The target was a DUF600 family protein from Pseudomonadota: MQFDNVEGAYNALAKYVLAFIGKRAWDSAGCNISMLAKMARGSQWLFFKGDIDEHGGFEEDQAALWEGLDAALFLRDTLLKTTGHRIWGLTFTLYPSGKFNIEYDYDKPEGYEETDELISGEEINRSLGQLGTSEEE

The starting binder was a nanobody, numbered sequentially along its chain: QLQLVESGGGLVQAGGSMRLSCAASGTFDVDIMGWHRQAPGKQRELVAKIRDDRTSYDDSVKGRFTISRDNTKNTVYLQMNSLKVEDTAVYYCAAMIFDPWFTFYWGQGTQVTVSS

Modelled complex:
């Protein structure tokens, strides 16, 4: 899915949450997406009548799962370009009215080091160079 | 700490073929492996994924691309046939591990450039 703006990314996150909810009843629902250099992790929940449910989801729409993760990466890239600040995660909360809230996590996880733990070296850097992304240091 | 290493990218003429490879290092059991791509000026999009014996493709590549895996190694392949200029993109290997939550990993990417 191609995002033209942040509103498209918000819509994809809403669809992600709705795909998690499926046919269940809910008062509010959300997701947290954590993003590292080479990893992203999503966790989801719905809230109904005082009870939280973190089980299941995406049985009918696994495309929404992948697109929601891609939307989070788009927001990270967009925020870095426009504000100069990297996010390490976000929390997106959706209500049945269609209202939503989004909170960004600007705190690098404790103990995380951006060592290139890949099989990294000259070949990985050469691959990136072939992408046409010759960033000055 | 799953590491993914892509290989096989490069320059190819339209109508041609190319095969991408991705090795997952470590001893992790990976539930789903797949390929994303990011074209110039566009966002990342899922191209193909494989879980056990089930495959899934984006409509734009169905019939032209084939994802496969080596059951004895954590290696996934993307065979790309009948390449078009619009297939030009950075191709990222991706892996998903199911836990109480979904954990998604991706590699550094490999450039595929299709010239007319």
């Amino acid at each position: 899915m191609q995002f033209d703006n942040v509103e498209g990314a918000y819509n994809a996150l809403a669809k992600y949450v709705l795909a998690f909810i499926g046919k269940r009843a809910w008062d509010s629902a959300g997701c947290n997406i954590s993003m590292l250099a080479k990893m992203a992790r999503g966790s989801q929940w719905l809230f109904f009548k005082g009870d939280i449910d973190e089980h299941g989801g995406f049985e009918e729409d696994q495309a929404a799962l992948w697109e929601g993760l891609d939307a989070a990466l788009f927001l990270r890239d967009t925020l870095l370009k426009t504000t100069g600040h990297r996010i390490w995660g976000l929390t997106f909360t959706l209500y049945p009215s269609g209202k939503f809230n989004i909170e960004y996590d600007y705190d690098k996880p404790e103990g995380y080091e951006e060592t290139d733990e890949l099989i990294s070296g000259e070949e990985i850097n050469r691959s990136l160079g072939q992408l046409g992304t010759s960033e000055e240091e | 700490q799953l590491q993914l290493v892509e290989s096989g990218g490069g320059l190819v003429q339209a109508g041609g073929s190319m095969r991408l490879s991705c090795a997952a290092s470590g001893t992790f059991d990976v539930d789903i492996m797949g390929w994303h791509r990011q074209a110039p000026g566009k966002q990342r999009e899922l191209v193909a994924k494989i879980r056990d014996d089930r495959t899934s493709y984006d409509d734009s590549v169905k019939g032209r691309f084939t994802i496969s895996r080596d059951n004895t190694k954590n290696t996934v392949y993307l065979q790309m046939n009948s390449l078009k200029v619009e297939d030009t993109a950075v191709y990222y290997c991706a892996a998903m591990i199911f836990d109480p939550w979904f954990t998604f990993y991706w590699g550094q990417g490999t450039q595929v450039t299709v010239s007319s």

All structures and binding changes described here were predicted by computation, and none was checked by measurement.

The first design carried F102E/T103Y/F104Y/Y105T in the binder's CDR3 loop and, according to the model, likely bound less well than the starting baseline. Originally, binder F102 and F104 had made backbone hydrogen bonds with target G42 and A40, with F102 resting on target Q44 and L65, and F104 on target W66 and L69. Binder T103 had hydrogen-bonded to target R41 and, like Y105, touched target M39. The variant could not be placed reliably, so a poor match between the added polar groups and this largely nonpolar surface was only a possible explanation.

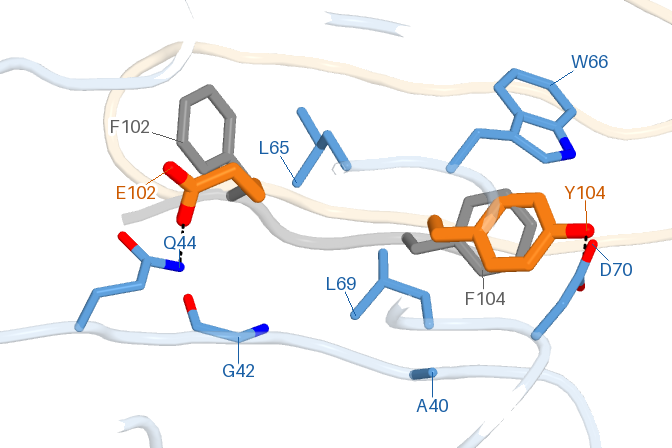
F102E and F104Y, with old side chains in gray, new ones in orange, and target residues including G42, L65, W66 and L69 in blue. The close-ups each come from a single predicted structure, whose polar contacts are dashed; the text goes by what most predictions agree on, which may be fewer bonds.

Where W101Q/F102S/F104W/Y105S was made, predicted affinity slipped. Small or polar side chains replaced the binder aromatics that had covered target R41, S43, L65 and M39, while the ring facing target W66 grew. No dependable complex emerged, and either lost surface coverage or crowding could have been responsible.

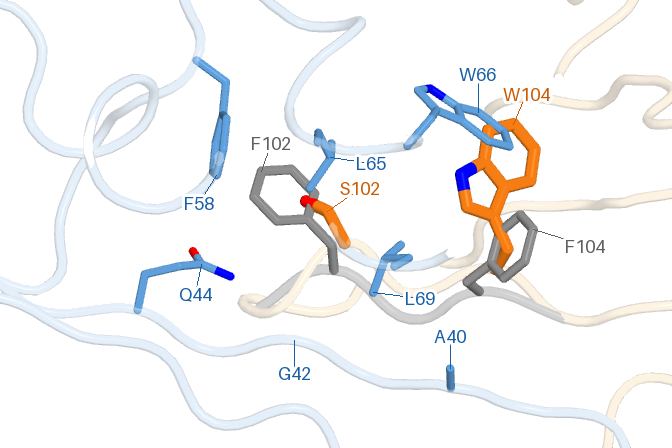
F104W and F102S, laid onto the earlier pose, near target A40, Q44, L65 and W66.

Set against the baseline, I32R/K49E/F104W/Y105I was predicted to be inferior. Binder I32 in CDR1, K49 in CDR2 and F104 in CDR3 had all leaned on target W66, so the design altered that tryptophan's surroundings from several sides. New charges and extra bulk may have spoiled the fit, though the variant's placement was too uncertain to tell.

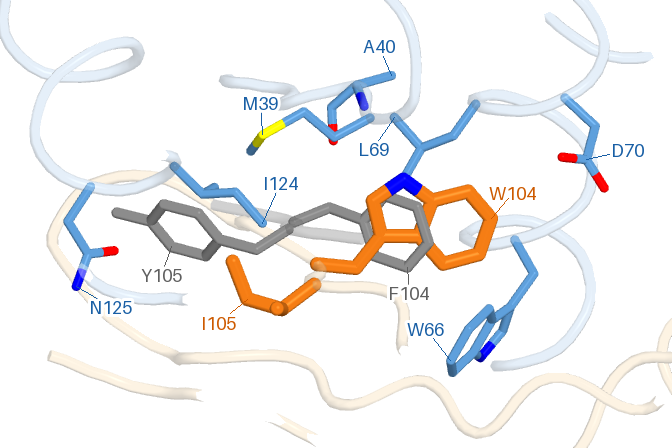
F104W and Y105I with target M39, A40, W66, L69 and D70.

Modelling W101A/F102Y/T103A/F104L suggested far better binding, and this design became the baseline. The binder shifted but kept its backbone bonds to target A40 and G42. Its Y102 now reached target F58 in place of Q44 while staying on L65, and its L104 lay against target W66, L69 and D70. Both new alanines touched target R41, although the threonine's hydrogen bond was gone.

Elsewhere, binder Q43 and R51 gained hydrogen bonds to target D4 and Q62, and binder M96 reached target L69. Binder L46 and K49 left target W66, and binder Q43 left target F74. Smaller side chains may have let CDR3 settle more closely between the target's strand and helix, but no single mutation could be credited.

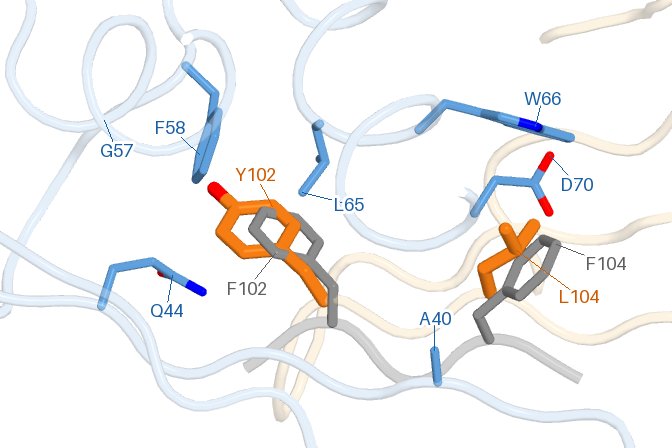
F102Y and F104L with target A40, F58, L65, W66 and D70.

The R51A/D53E/F98Y/A103L design performed worse than the new baseline in the prediction. Alanine at binder position 51 gave up the hydrogen bond to target Q62. Binder Y98 still touched target Q62 and L65, L103 still touched target R41, and position 53 stayed out of steady contact. As the binder shifted, its Y102 gained target Q44, but its Q43 and W106 lost hydrogen bonds to target D4 and D70. The missing polar contacts were a plausible cause.

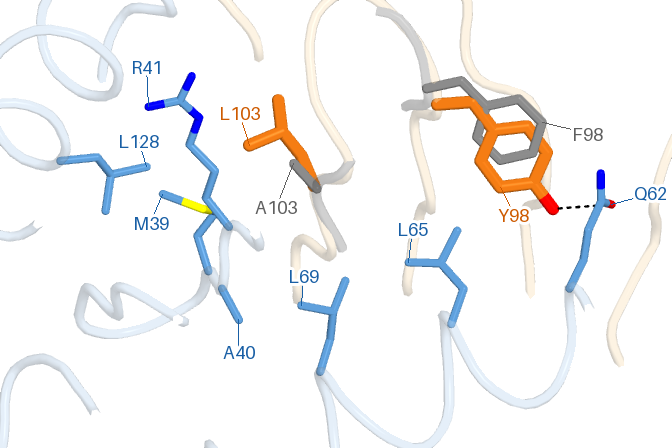
A103L and F98Y with target M39, R41, Q62 and L65.

Following I32Y/A101K/L104D/Y105M, the binder was expected to bind far more weakly. Its I32 and L104 had both packed against target W66, and no reliable new arrangement was found. Burying a carboxylate costs it its surrounding water, so aspartate at 104, beside target L69 and the acidic D70, was a natural suspect.

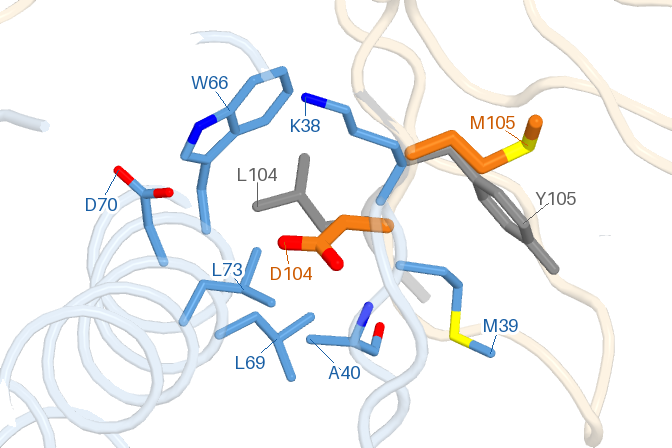
L104D and Y105M, laid onto the earlier pose, near target M39, W66, L69 and D70.

From what the model said, M96L alone likely enhanced binding, and it was carried forward. This CDR3 position kept its contacts with target L65 and W66 and lost the one with L69, while binder W106 came to rest against target D70. Leucine is hydrophobic like methionine but less flexible, so it may have sacrificed less freedom on binding. Touching more residues was evidently not required for a better prediction.

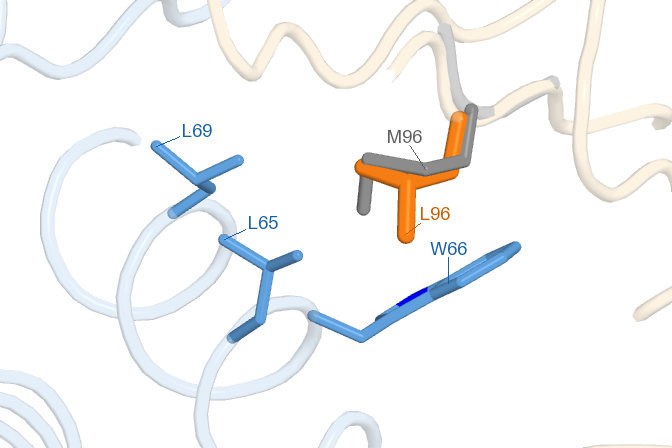
M96L with target L65, W66 and L69.

With L96D/A101Q/L104W/Y105L in place, computed affinity fell steeply. The binder leucines at 96 and 104 had together covered L65, W66 and L69 on the target helix. One became charged and the other much larger, either of which might have disrupted that packing, but the model offered no trustworthy structure to distinguish them.

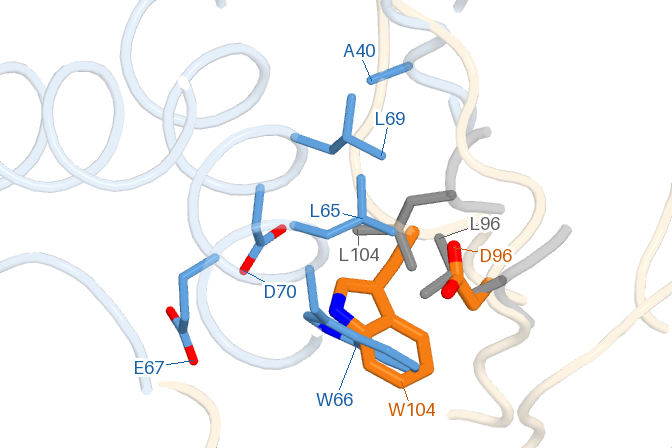
L104W and L96D, laid onto the earlier pose, near target L65, W66, E67 and L69.

Compared with the baseline, P100G was indistinguishable in predicted binding and was not kept. The CDR3 proline had made no steady target contact, and glycine only grazed target R41. Binder F98 lost its contacts with target Q62 and L65, while binder Q108 gained one with target L118. The loop apparently did not depend on proline's rigidity.

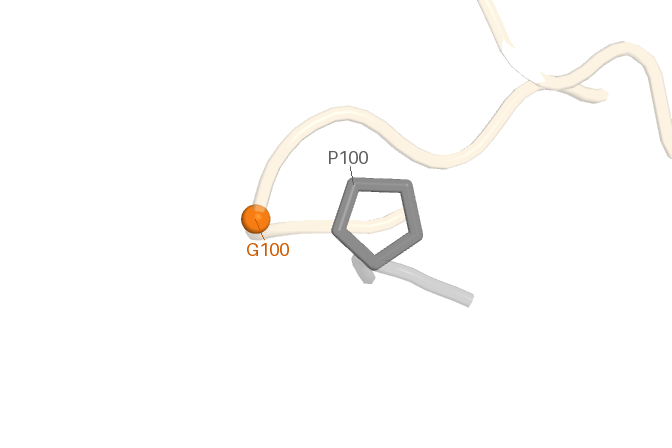
P100G, with no target residue close enough to be drawn.

The calculation for L96W/Y102F/A103R/L104K pointed to far poorer binding. Binder L104 had occupied a mostly hydrophobic site on target W66 and L69, where lysine's charge may have been costly even with target D70 nearby. Tryptophan at binder position 96 could also have crowded the helix. With no credible pose, the effects of removing the Y102 hydroxyl or putting arginine beside target R41 remained unknown.

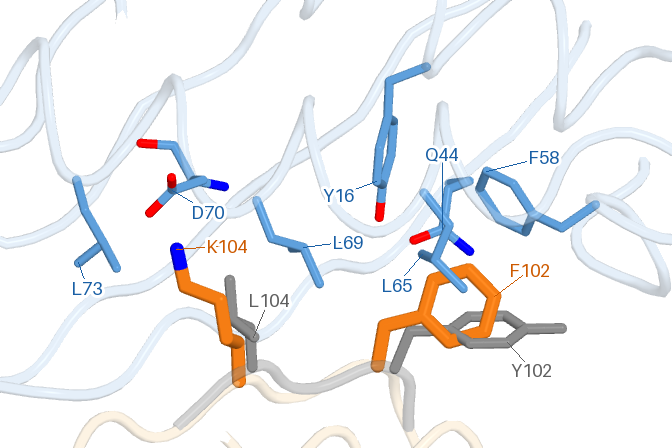
Y102F and L104K, laid onto the earlier pose, near target F58, L65, L69 and D70.

In the model, R51L/A95Y/Y102T/L104W fared far worse than the baseline. It removed the binder side chain that had bonded to target Q62 and the ring that had met target F58. It also enlarged binder A95, which had just brushed target W66, and L104, which had packed against it. Overfilling the space around W66 was a reasonable guess, although the new contacts could not be established.

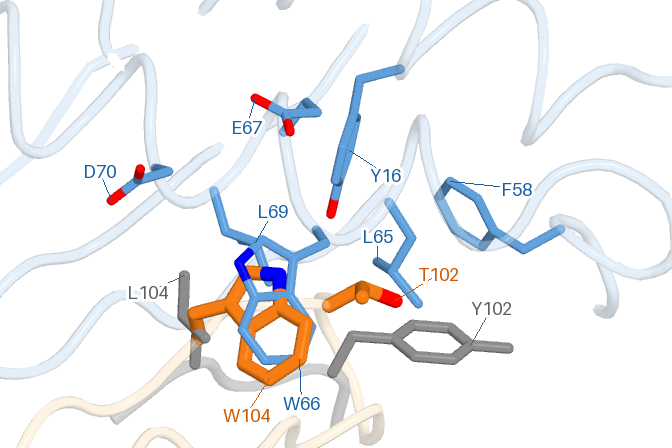
Y102T and L104W, laid onto the earlier pose, near target F58, L65, W66 and L69.

After L96Y/A101Y/L104W/Y105R, the binder was predicted to hold the target much more weakly. Aromatics replaced both helix-facing leucines and the alanine beside target R41, and arginine replaced the tyrosine on target M39. The complex was again unresolved. Since positions 96 and 104 both stayed uncharged, excess size was a possible reason.

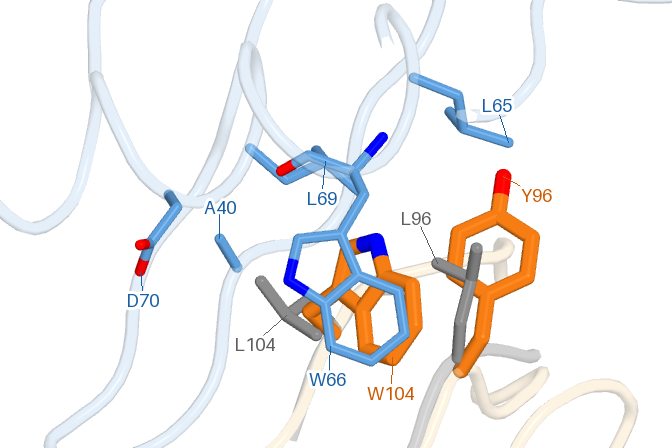
L104W and L96Y, laid onto the earlier pose, near target A40, L65, W66 and L69.

The model indicated that V30I/D31L/R51K/I97V likely improved binding, and this became the baseline. Binder K51 kept the hydrogen bond that arginine had made to target Q62, and L31 in CDR1 came into faint contact with the same residue. Positions 30 and 97 had no steady target contact before or after. Binder D99 gained a backbone hydrogen bond to target R41, while binder F98 left target Q62 and L65. The loops may have adjusted subtly, but the contacts did not reveal which mutation helped.

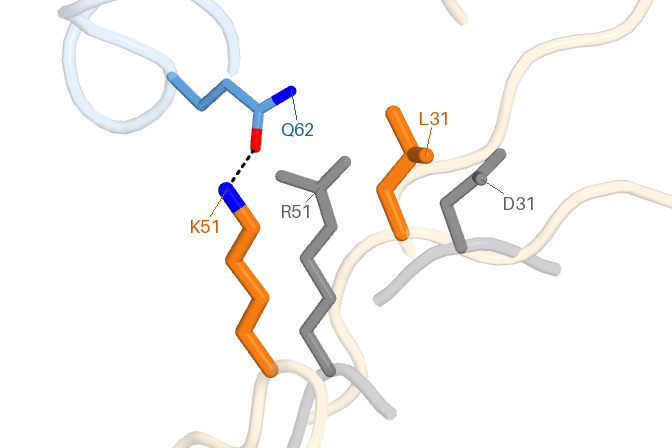
R51K and D31L with target Q62.

When I32K/L96I/A101G/L104V was introduced, modelled affinity dropped sharply. Binder positions 32, 96 and 104 had all touched target W66, and A101 had touched target R41. Isoleucine and valine remain hydrophobic but branch closer to the backbone than leucine, so shape may have mattered. Without a reliable structure, the lysine's charge and the glycine's flexibility were equally open explanations.

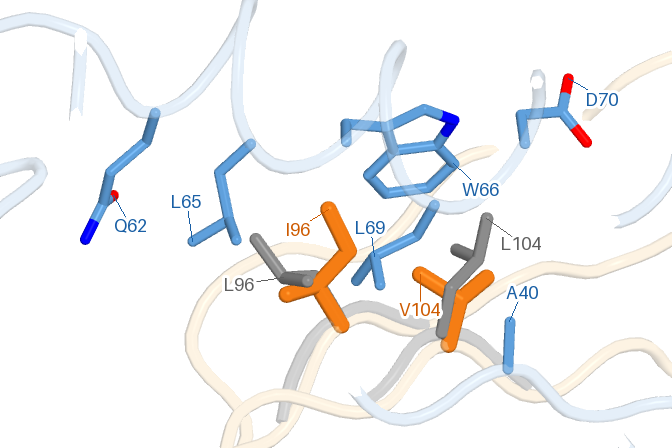
L104V and L96I, laid onto the earlier pose, near target A40, L65, W66 and L69.

Set beside the baseline, R54T showed about the same predicted binding and was not adopted. Neither arginine nor threonine at this CDR2 position made steady contact with the target, which probably explained why losing the charge mattered so little.

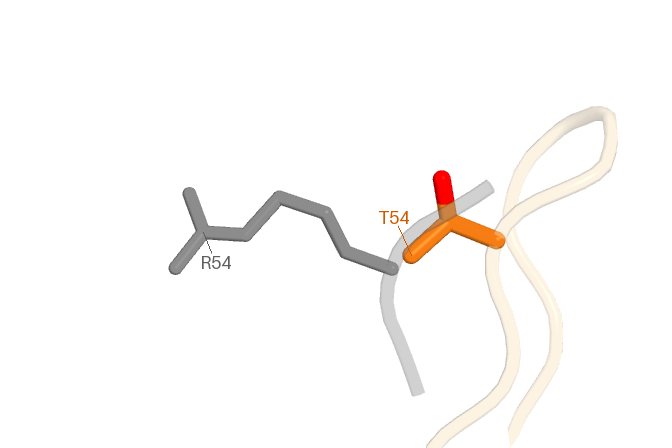
R54T, with no target residue near enough to be drawn.

Evaluating L96R/D99R/Y102W/L104I suggested much poorer binding in the model. Arginines replaced binder L96, which had lain on target L65 and W66, and binder D99, which had bonded to target R41. Charge burial and repulsion from R41 were both conceivable, as was a poor fit of the reshaped side chains at 102 and 104. No dependable pose was available to decide among them.

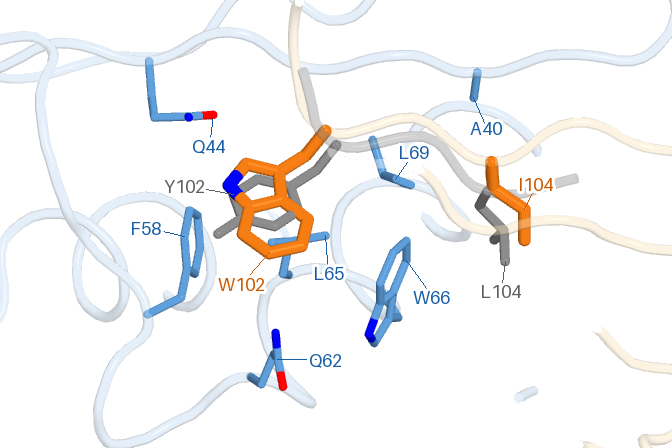
Y102W and L104I with target A40, F58, L65, W66 and L69.

The single mutation Y102D performed worse than the baseline in predicted binding. Binder D102 retained the backbone hydrogen bond with target G42 and still touched target L65, but no longer reached target F58. Because the backbone pairing survived, the result suggested that the tyrosine ring contributed packing that a short, charged side chain could not supply.

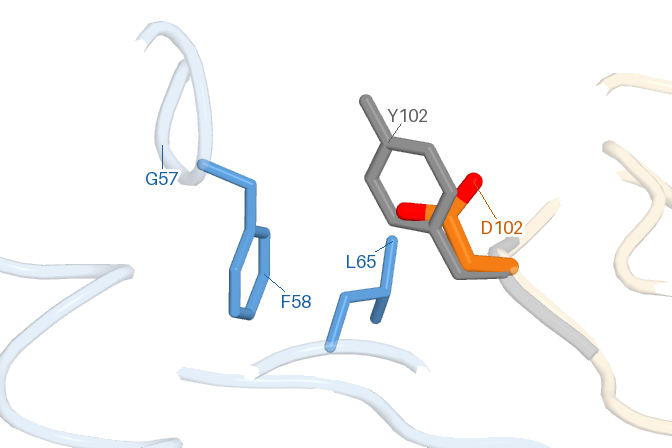
Y102D with target G57, F58 and L65.

The best design overall combined V30I/D31L/R51K/M96L/I97V/W101A/F102Y/T103A/F104L. Its interface was modelled with confidence, and it was predicted to bind far better than the start.

Its sequence was: QLQLVESGGGLVQAGGSMRLSCAASGTFDILIMGWHRQAPGKQRELVAKIKDDRTSYDDSVKGRFTISRDNTKNTVYLQMNSLKVEDTAVYYCAALVFDPAYALYWGQGTQVTVSS

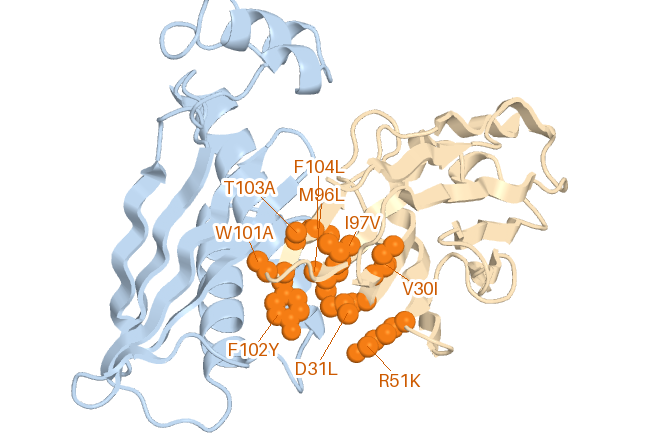
The whole final complex, with the target in pale blue, the binder in pale orange, and side chains that differ from the start as orange spheres.

Taken together, the predictions favored a binder that paired its backbone with the target's strand and packed hydrophobic side chains against the neighboring helix. Binder Y102, L104 and W106 supplied the pairing, to target G42, A40 and K38 respectively. Target W66 was the center of the packing, surrounded by binder I32, H36, K49, A94, L96 and L104.

Single mutations gave the clearest preferences: leucine over methionine at binder position 96, and tyrosine over aspartate at 102, where the ring met target F58. Leucine at 104 and alanines at 101 and 103 were favored as part of a group. A hydrogen-bond donor at 51, lysine or arginine, appeared to suit target Q62, while binder positions 54 and 100 tolerated the substitutions tried.

The predictions disfavored designs that put new charges, larger aromatics or differently branched side chains around target W66. Every design with something other than leucine or phenylalanine at binder position 104 lost its reliable pose, although each carried other mutations too. The safest reading was to preserve the backbone pairing, keep tyrosine at 102, and meet the helix with leucines at 96 and 104.